User: My target is a CdiI immunity protein domain-containing protein from Pseudomonadota. What site does this 83-residue minibinder cover?

Target: MPFTPDSFVRLLQYGAHPCESPYSHKQIAEWCDTFWCQYLEVDGPPEIDVILPILTDVETQWDLYLANTFTLEELRSKSFENELMPVEWFNDWLSQALKLRVQNVGPDA

Starting binder: PQREFAKELVTYDFNHARNWIKKRATPESKEAHLEYLLSLFEEAMEKIQNAETDEEMHEVVQKFALAEAQLNFRVRAVREAAQ

In silico complex, binder last:
Amino acid sequence: MPFTPDSFVRLLQYGAHPCESPYSHKQIAEWCDTFWCQYLEVDGPPEIDVILPILTDVETQWDLYLANTFTLEELRSKSFENELMPVEWFNDWLSQALKLRVQNVGPDA
Amino acid sequence: PQREFAKELVTYDFNHARNWIKKRATPESKEAHLEYLLSLFEEAMEKIQNAETDEEMHEVVQKFALAEAQLNFRVRAVREAAQ
Repeated sequence: MPFTPDSFVRLLQYGAHPCESPYSHKQIAEWCDTFWCQYLEVDGPPEIDVILPILTDVETQWDLYLANTFTLEELRSKSFENELMPVEWFNDWLSQALKLRVQNVGPDA
Repeated sequence: PQREFAKELVTYDFNHARNWIKKRATPESKEAHLEYLLSLFEEAMEKIQNAETDEEMHEVVQKFALAEAQLNFRVRAVREAAQ
């Protein structure tokens, strides 16, 4: 998946329907982290800048979900490839991303 | 081994939050956010070093992850309020 707002929307749609998704929630969260990291040293265009907070929220909630759900030994030893966050979180992120995509033509970020 | 892993988790979260603050915080709030983050990190690292059980270390990791998430939200809220 290329690092674009459209790809982010598609991945959020996949996260909301995990039984139909080619991507795990772990893969989506790691993708969001990698995307966000592309813009640590470089300013992105407005359409990317407005979604950065949502990208970091996805990857942060994944980390927090794991930390709250599993023991330290499990965190060290398990892969979590099949672990799922609540689908409602993806629906909320998707709603936020779609709203910001419509609004991203403004001069304010 | 668990102690070193717990330190690695907190360090990862710290660097992530630090980078977020440097990128997204308003100029007026950046130093305060960074100082607060550093104090949370130093407290967490000291607690992990002094922890006697894996459960104690895990609790520190959980609390730091939560505090980091709350800080990231506050950074966003301050930025949005400055619009």

Reply: The site is mostly helical. The target offers hydrophobic patches around Trp36 and Leu72, and acidic residues including Asp43, Asp49, Asp57, Glu59 and Asp63. The binder faces it with helices 1 and 3. All structures and binding outcomes here are computed predictions, with no experiment behind them.

User: What does p.Trp20Tyr do to the binder?

Reply: It is predicted to improve binding. On helix 1, tryptophan rests against target Trp36, Leu52, Pro53 and Thr56. Tyrosine keeps only Trp36 and Thr56, while binder Lys23 replaces His16 against target Trp36. A smaller ring may fit more comfortably. This mutant becomes the working design, on which further swaps are made.

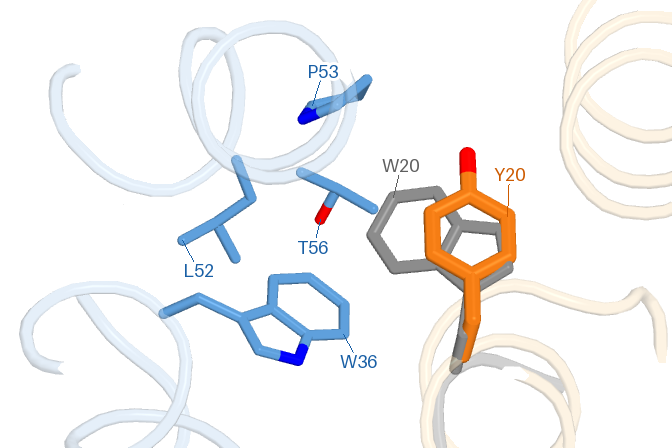
The p.Trp20Tyr swap, old side chain gray and new orange, with target Trp36, Leu52, Pro53 and Thr56 in blue. Only one of the repeated predictions is pictured each time, with dashes for its possible hydrogen bonds; the text follows the consensus of the predictions, so the two can differ.

User: And p.Asp13Arg?

Reply: The modelled interaction gets much stronger. This helix 1 aspartate puts a negative charge beside target Asp63. Arginine instead forms salt bridges to target Glu59 and Asp63 and a hydrogen bond to Thr60, probably turning repulsion into attraction. Binder Arg79 also pairs with target Asp49. The swap is kept.

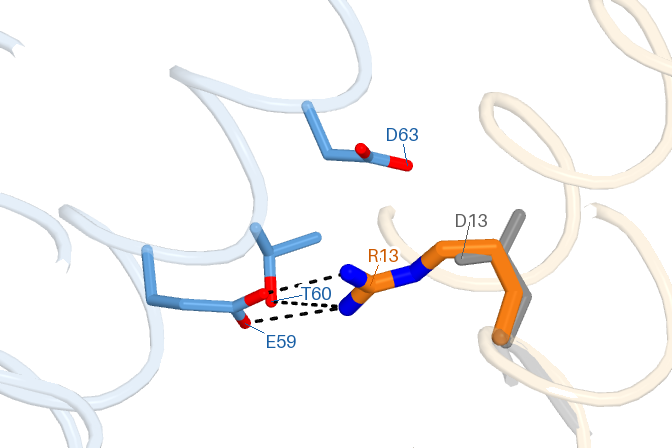
The p.Asp13Arg swap with target Glu59, Thr60 and Asp63.

User: What about p.His58Asn?

Reply: This mutant is far inferior by the score. From helix 3, histidine hydrogen-bonds to the target backbone at Ala67 and Phe70 and lies against Thr71 and Leu72. With asparagine the binder cannot be placed reliably, perhaps because a small amide cannot do both jobs. His58 stays.

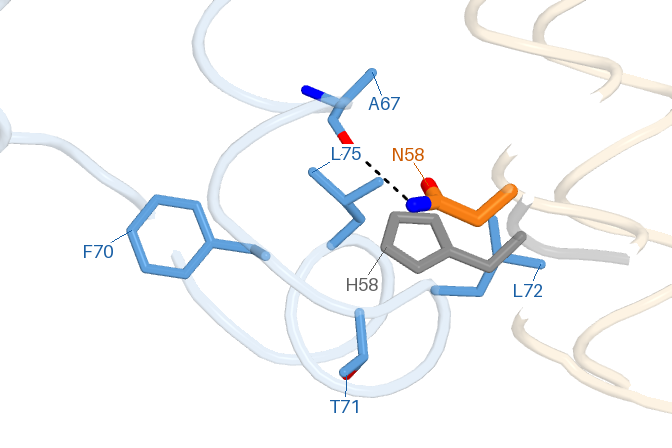
The p.His58Asn swap with target Ala67, Phe70, Thr71 and Leu72.

User: How does p.Glu68Arg fare?

Reply: Predicted binding is essentially unchanged. The helix 3 glutamate grazes target Thr60, whereas arginine bridges to Glu59 and Asp63. However, binder Arg13 loses its bonds to target Glu59 and Thr60, so the arginines may compete for one patch. Glu68 remains.

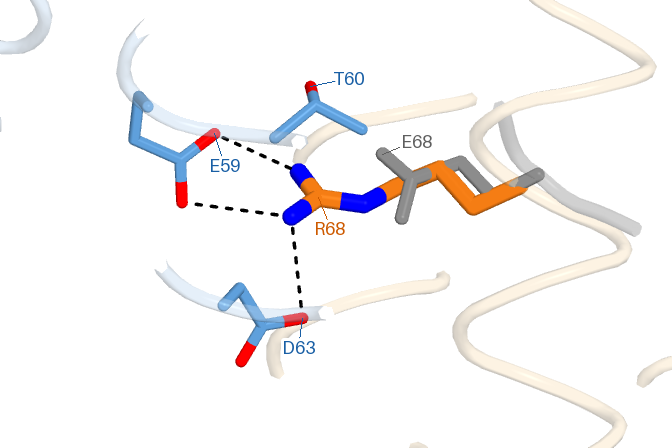
Target Glu59, Thr60 and Asp63 around p.Glu68Arg.

User: And p.Pro1Ser?

Reply: It is superior by the score and joins the working design. Proline, in the binder's N-terminal loop, leans on target Arg76. Serine hardly reaches that residue, but binder Gln2 gains a hydrogen bond to it, so the benefit may come through the neighbour.

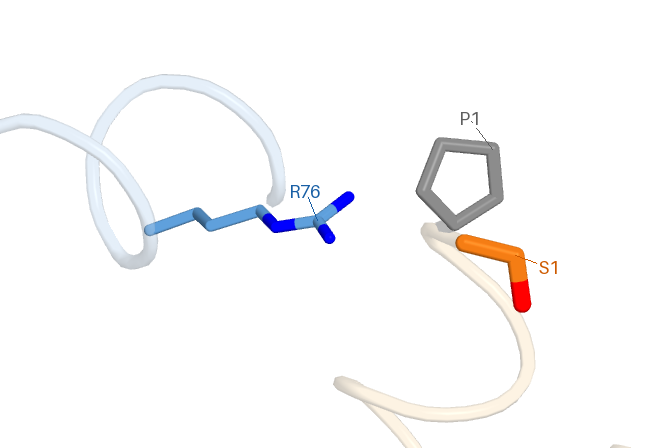
The p.Pro1Ser swap beside target Arg76.

User: What happens with p.Ala65Val?

Reply: The modelled interaction holds level. Either side chain meets target Leu64 from helix 3, and the extra bulk finds no new partner. Ala65 stays.

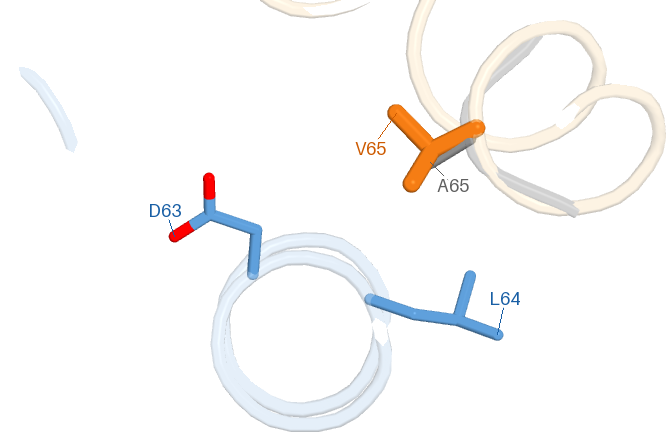
The p.Ala65Val swap with target Asp63 and Leu64.

User: And p.Lys23Tyr?

Reply: That is predicted to impair binding. The helix 1 lysine lies along target Trp36, hydrogen-bonds to the backbone of Tyr39 and Val42, and pairs with Asp43. Tyrosine instead contacts target Leu40 and hydrogen-bonds to Glu41. A flexible, positive side chain seems to suit this loop's carbonyls and acid better, and Lys23 is retained.

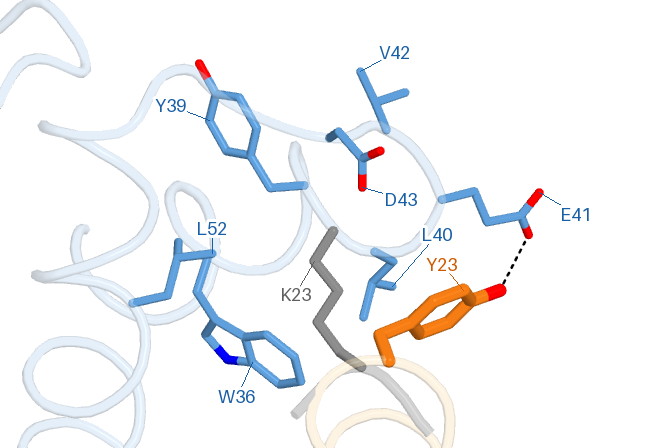
The p.Lys23Tyr swap with target Trp36 and Tyr39 through Asp43.

User: What about p.Arg13His + p.Tyr20Phe?

Reply: The modelled interaction gets weaker, so the pair is dropped. Histidine loses arginine's salt bridges to target Glu59 and Asp63, only brushing the latter. Phenylalanine keeps target Trp36 and Thr56 and adds Pro53. The lost charge pairing is the likelier cause, though this mutant alone cannot separate the swaps.

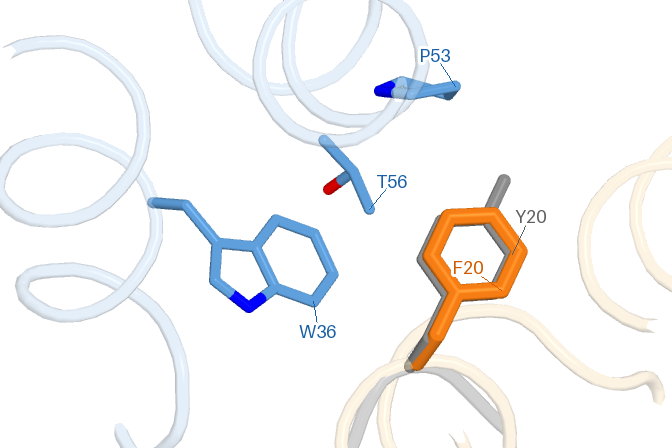
The p.Tyr20Phe swap from this pair, with target Trp36, Pro53 and Thr56.

User: How about p.Asn19Asp?

Reply: It roughly ties with the working design by the score. Both helix 1 side chains touch target Leu40, and their similar shape may matter more than charge. Asn19 stays.

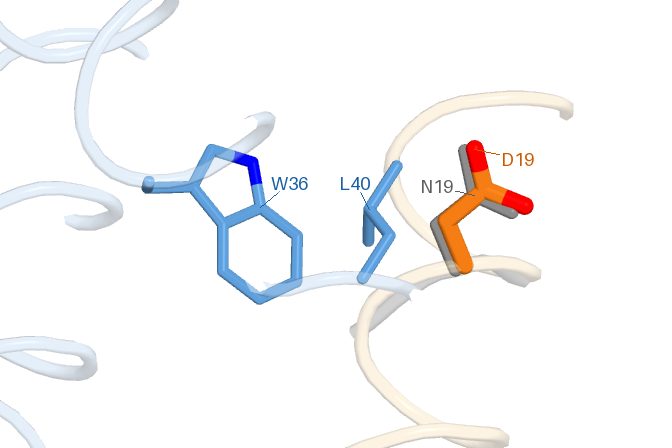
The p.Asn19Asp swap near target Trp36 and Leu40.

User: And p.Tyr20Phe alone?

Reply: Predicted binding hardly moves. The ring still meets target Trp36 and Thr56, now with Pro53 too, so the hydroxyl appears dispensable. This points to p.Arg13His as the costly half of the earlier pair. The working design keeps Tyr20.

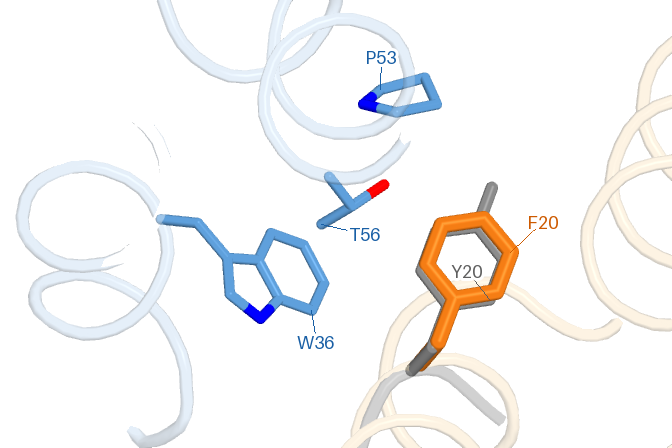
Target Trp36, Pro53 and Thr56 around p.Tyr20Phe.

User: What does p.Ser1Glu do?

Reply: The mutant is inferior by the score. Despite its opposite charge, glutamate only skims target Arg76, as serine does. Binder Gln2 loses its hydrogen bond to that arginine, and binder Ala6 leaves target Leu72, suggesting a disturbance at the start of helix 1. Ser1 remains.

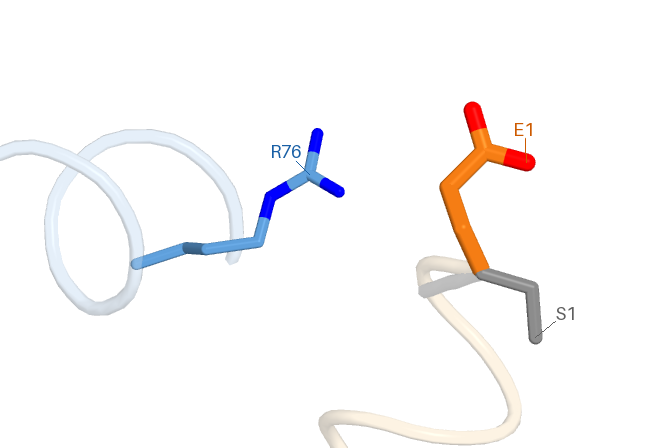
The p.Ser1Glu swap beside target Arg76.

User: And p.Glu68Tyr + p.Arg79His?

Reply: Together they are predicted to impair binding severely. On helix 3, Tyr68 turns a marginal contact with target Thr60 into packing and a hydrogen bond, but His79 gives up the salt bridge to target Asp49 and finds no lasting partner. Binder Gln2 and His58 also lose contact with target Arg76 and Thr71, respectively. Neither swap can be blamed alone, and neither is kept.

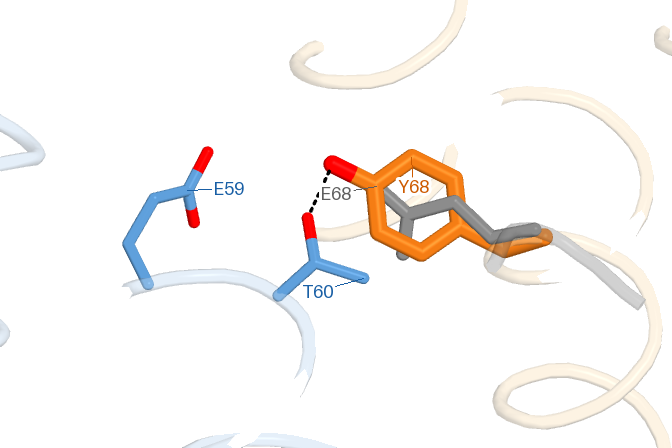
The p.Glu68Tyr swap with target Glu59 and Thr60.

User: How does p.Gln2Asn compare?

Reply: The modelled interaction is about as strong as before. Like glutamine, the shorter amide on helix 1 sits against target Leu72 and hydrogen-bonds to Glu73 and Arg76. Gln2 stays.

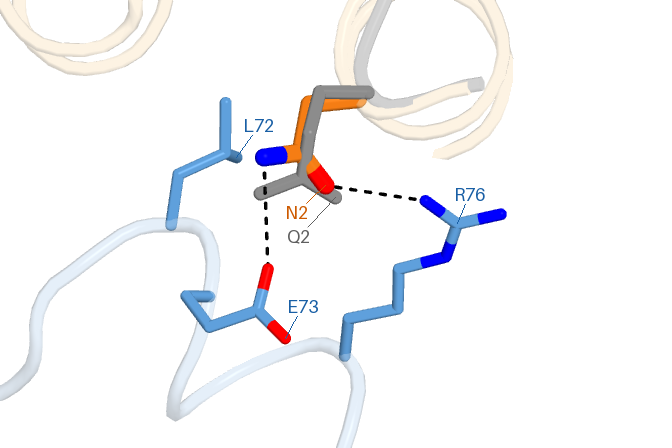
The p.Gln2Asn swap with target Leu72, Glu73 and Arg76.

User: And p.Arg13Thr?

Reply: It is inferior by the score. Threonine makes no stable target contact, so the salt bridges to target Glu59 and Asp63 vanish, as does the one from binder Arg79 to target Asp49. This again suggests that the position needs reach and positive charge. Arg13 is retained.

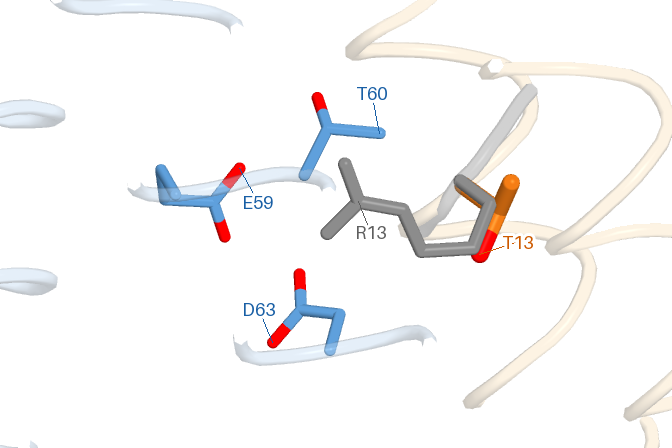
Target Glu59, Thr60 and Asp63 around p.Arg13Thr.

User: What about p.Gln2Tyr?

Reply: The modelled interaction gets much weaker, and the swap is set aside. No dependable binding arrangement emerges, so tyrosine's contacts are unknown. Its ring may be too bulky where either amide fits among target Leu72, Glu73 and Arg76.

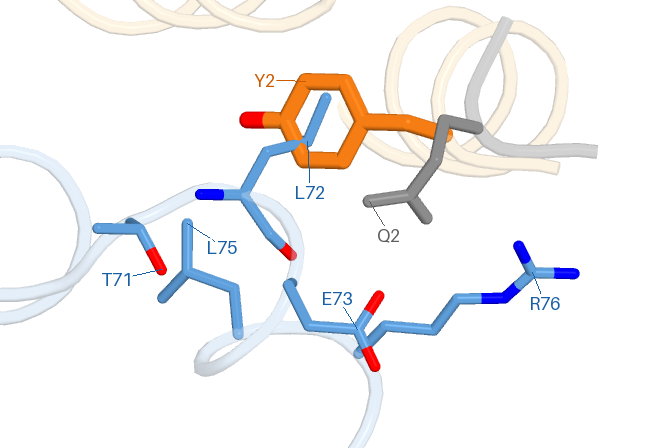
The p.Gln2Tyr mutant overlaid on the earlier design's pose, with target Leu72, Glu73 and Arg76.

User: And p.Ser1Phe?

Reply: This is predicted to impair binding greatly. Serine has only a glancing contact with target Arg76, and the mutant's placement is too uncertain for contacts to explain the drop. Considering proline and glutamate too, a small, neutral, polar residue seems preferred. Ser1 stays.

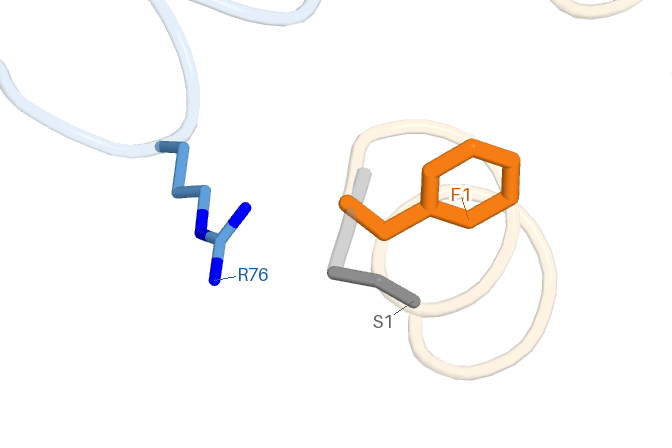
The p.Ser1Phe swap beside target Arg76.

User: What happens with p.Ala69Arg + p.Arg76Glu?

Reply: This mutant is superior by the score, and both helix 3 swaps are kept. Alanine scarcely reaches target Thr60, Gln61 and Leu64, whereas Arg69 lies against Thr60 and Gln61 and forms a salt bridge with Asp57. Binder Glu76 keeps the old arginine's contact with target Pro53 but loses its hydrogen bond to Gln96. The new salt bridge plausibly helps, though neither swap is assessed alone.

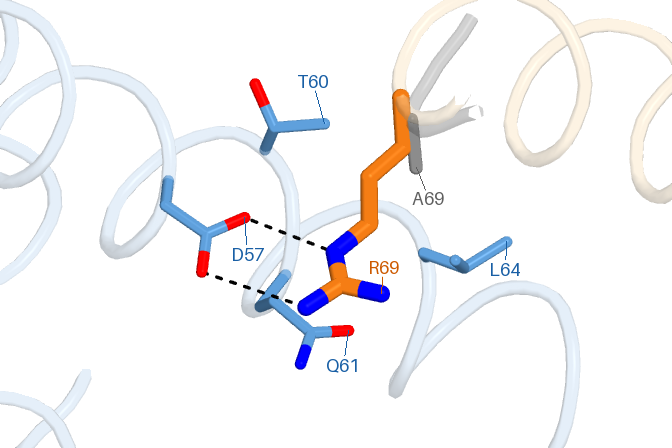
The p.Ala69Arg swap with target Asp57, Thr60, Gln61 and Leu64.

User: Which design comes out best overall?

Reply: The one carrying p.Pro1Ser + p.Asp13Arg + p.Trp20Tyr + p.Ala69Arg + p.Arg76Glu. It is far superior to the start by the score, with a confidently predicted interface.

Final binder: SQREFAKELVTYRFNHARNYIKKRATPESKEAHLEYLLSLFEEAMEKIQNAETDEEMHEVVQKFALAERQLNFRVEAVREAAQ

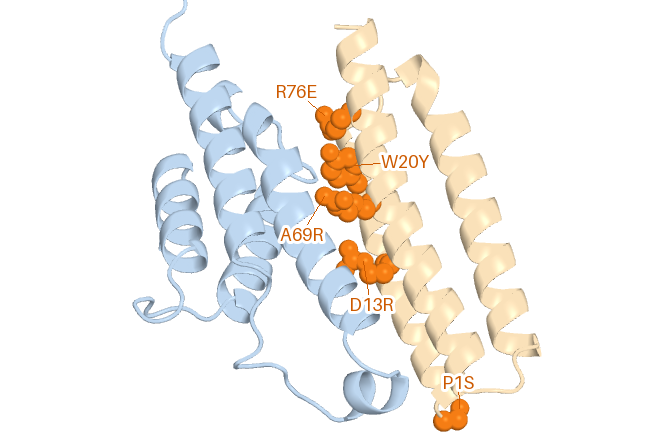
The whole final complex, target pale blue and binder pale orange, with side chains that differ from the start as orange spheres.

User: So what does this target want from a binder?

Reply: The predictions favor long, positive side chains facing its acids: binder Arg13 at target Glu59 and Asp63, Lys23 at target Asp43 and, on less direct evidence, Arg69 at target Asp57 and Arg24 and Arg79 at target Asp49.

Against target Trp36, they favor tyrosine or phenylalanine over tryptophan at binder position 20. Around target Leu72, where binder Phe5 also packs, they favor His58 with its bonds to the target backbone, an amide at position 2 and serine at position 1.

In the binder, they argue against an acidic or short residue at 13, tyrosine at 23, asparagine at 58, glutamate at 1 and aromatic rings at 1 or 2. Another arginine aimed at acids that are already paired brings no predicted gain.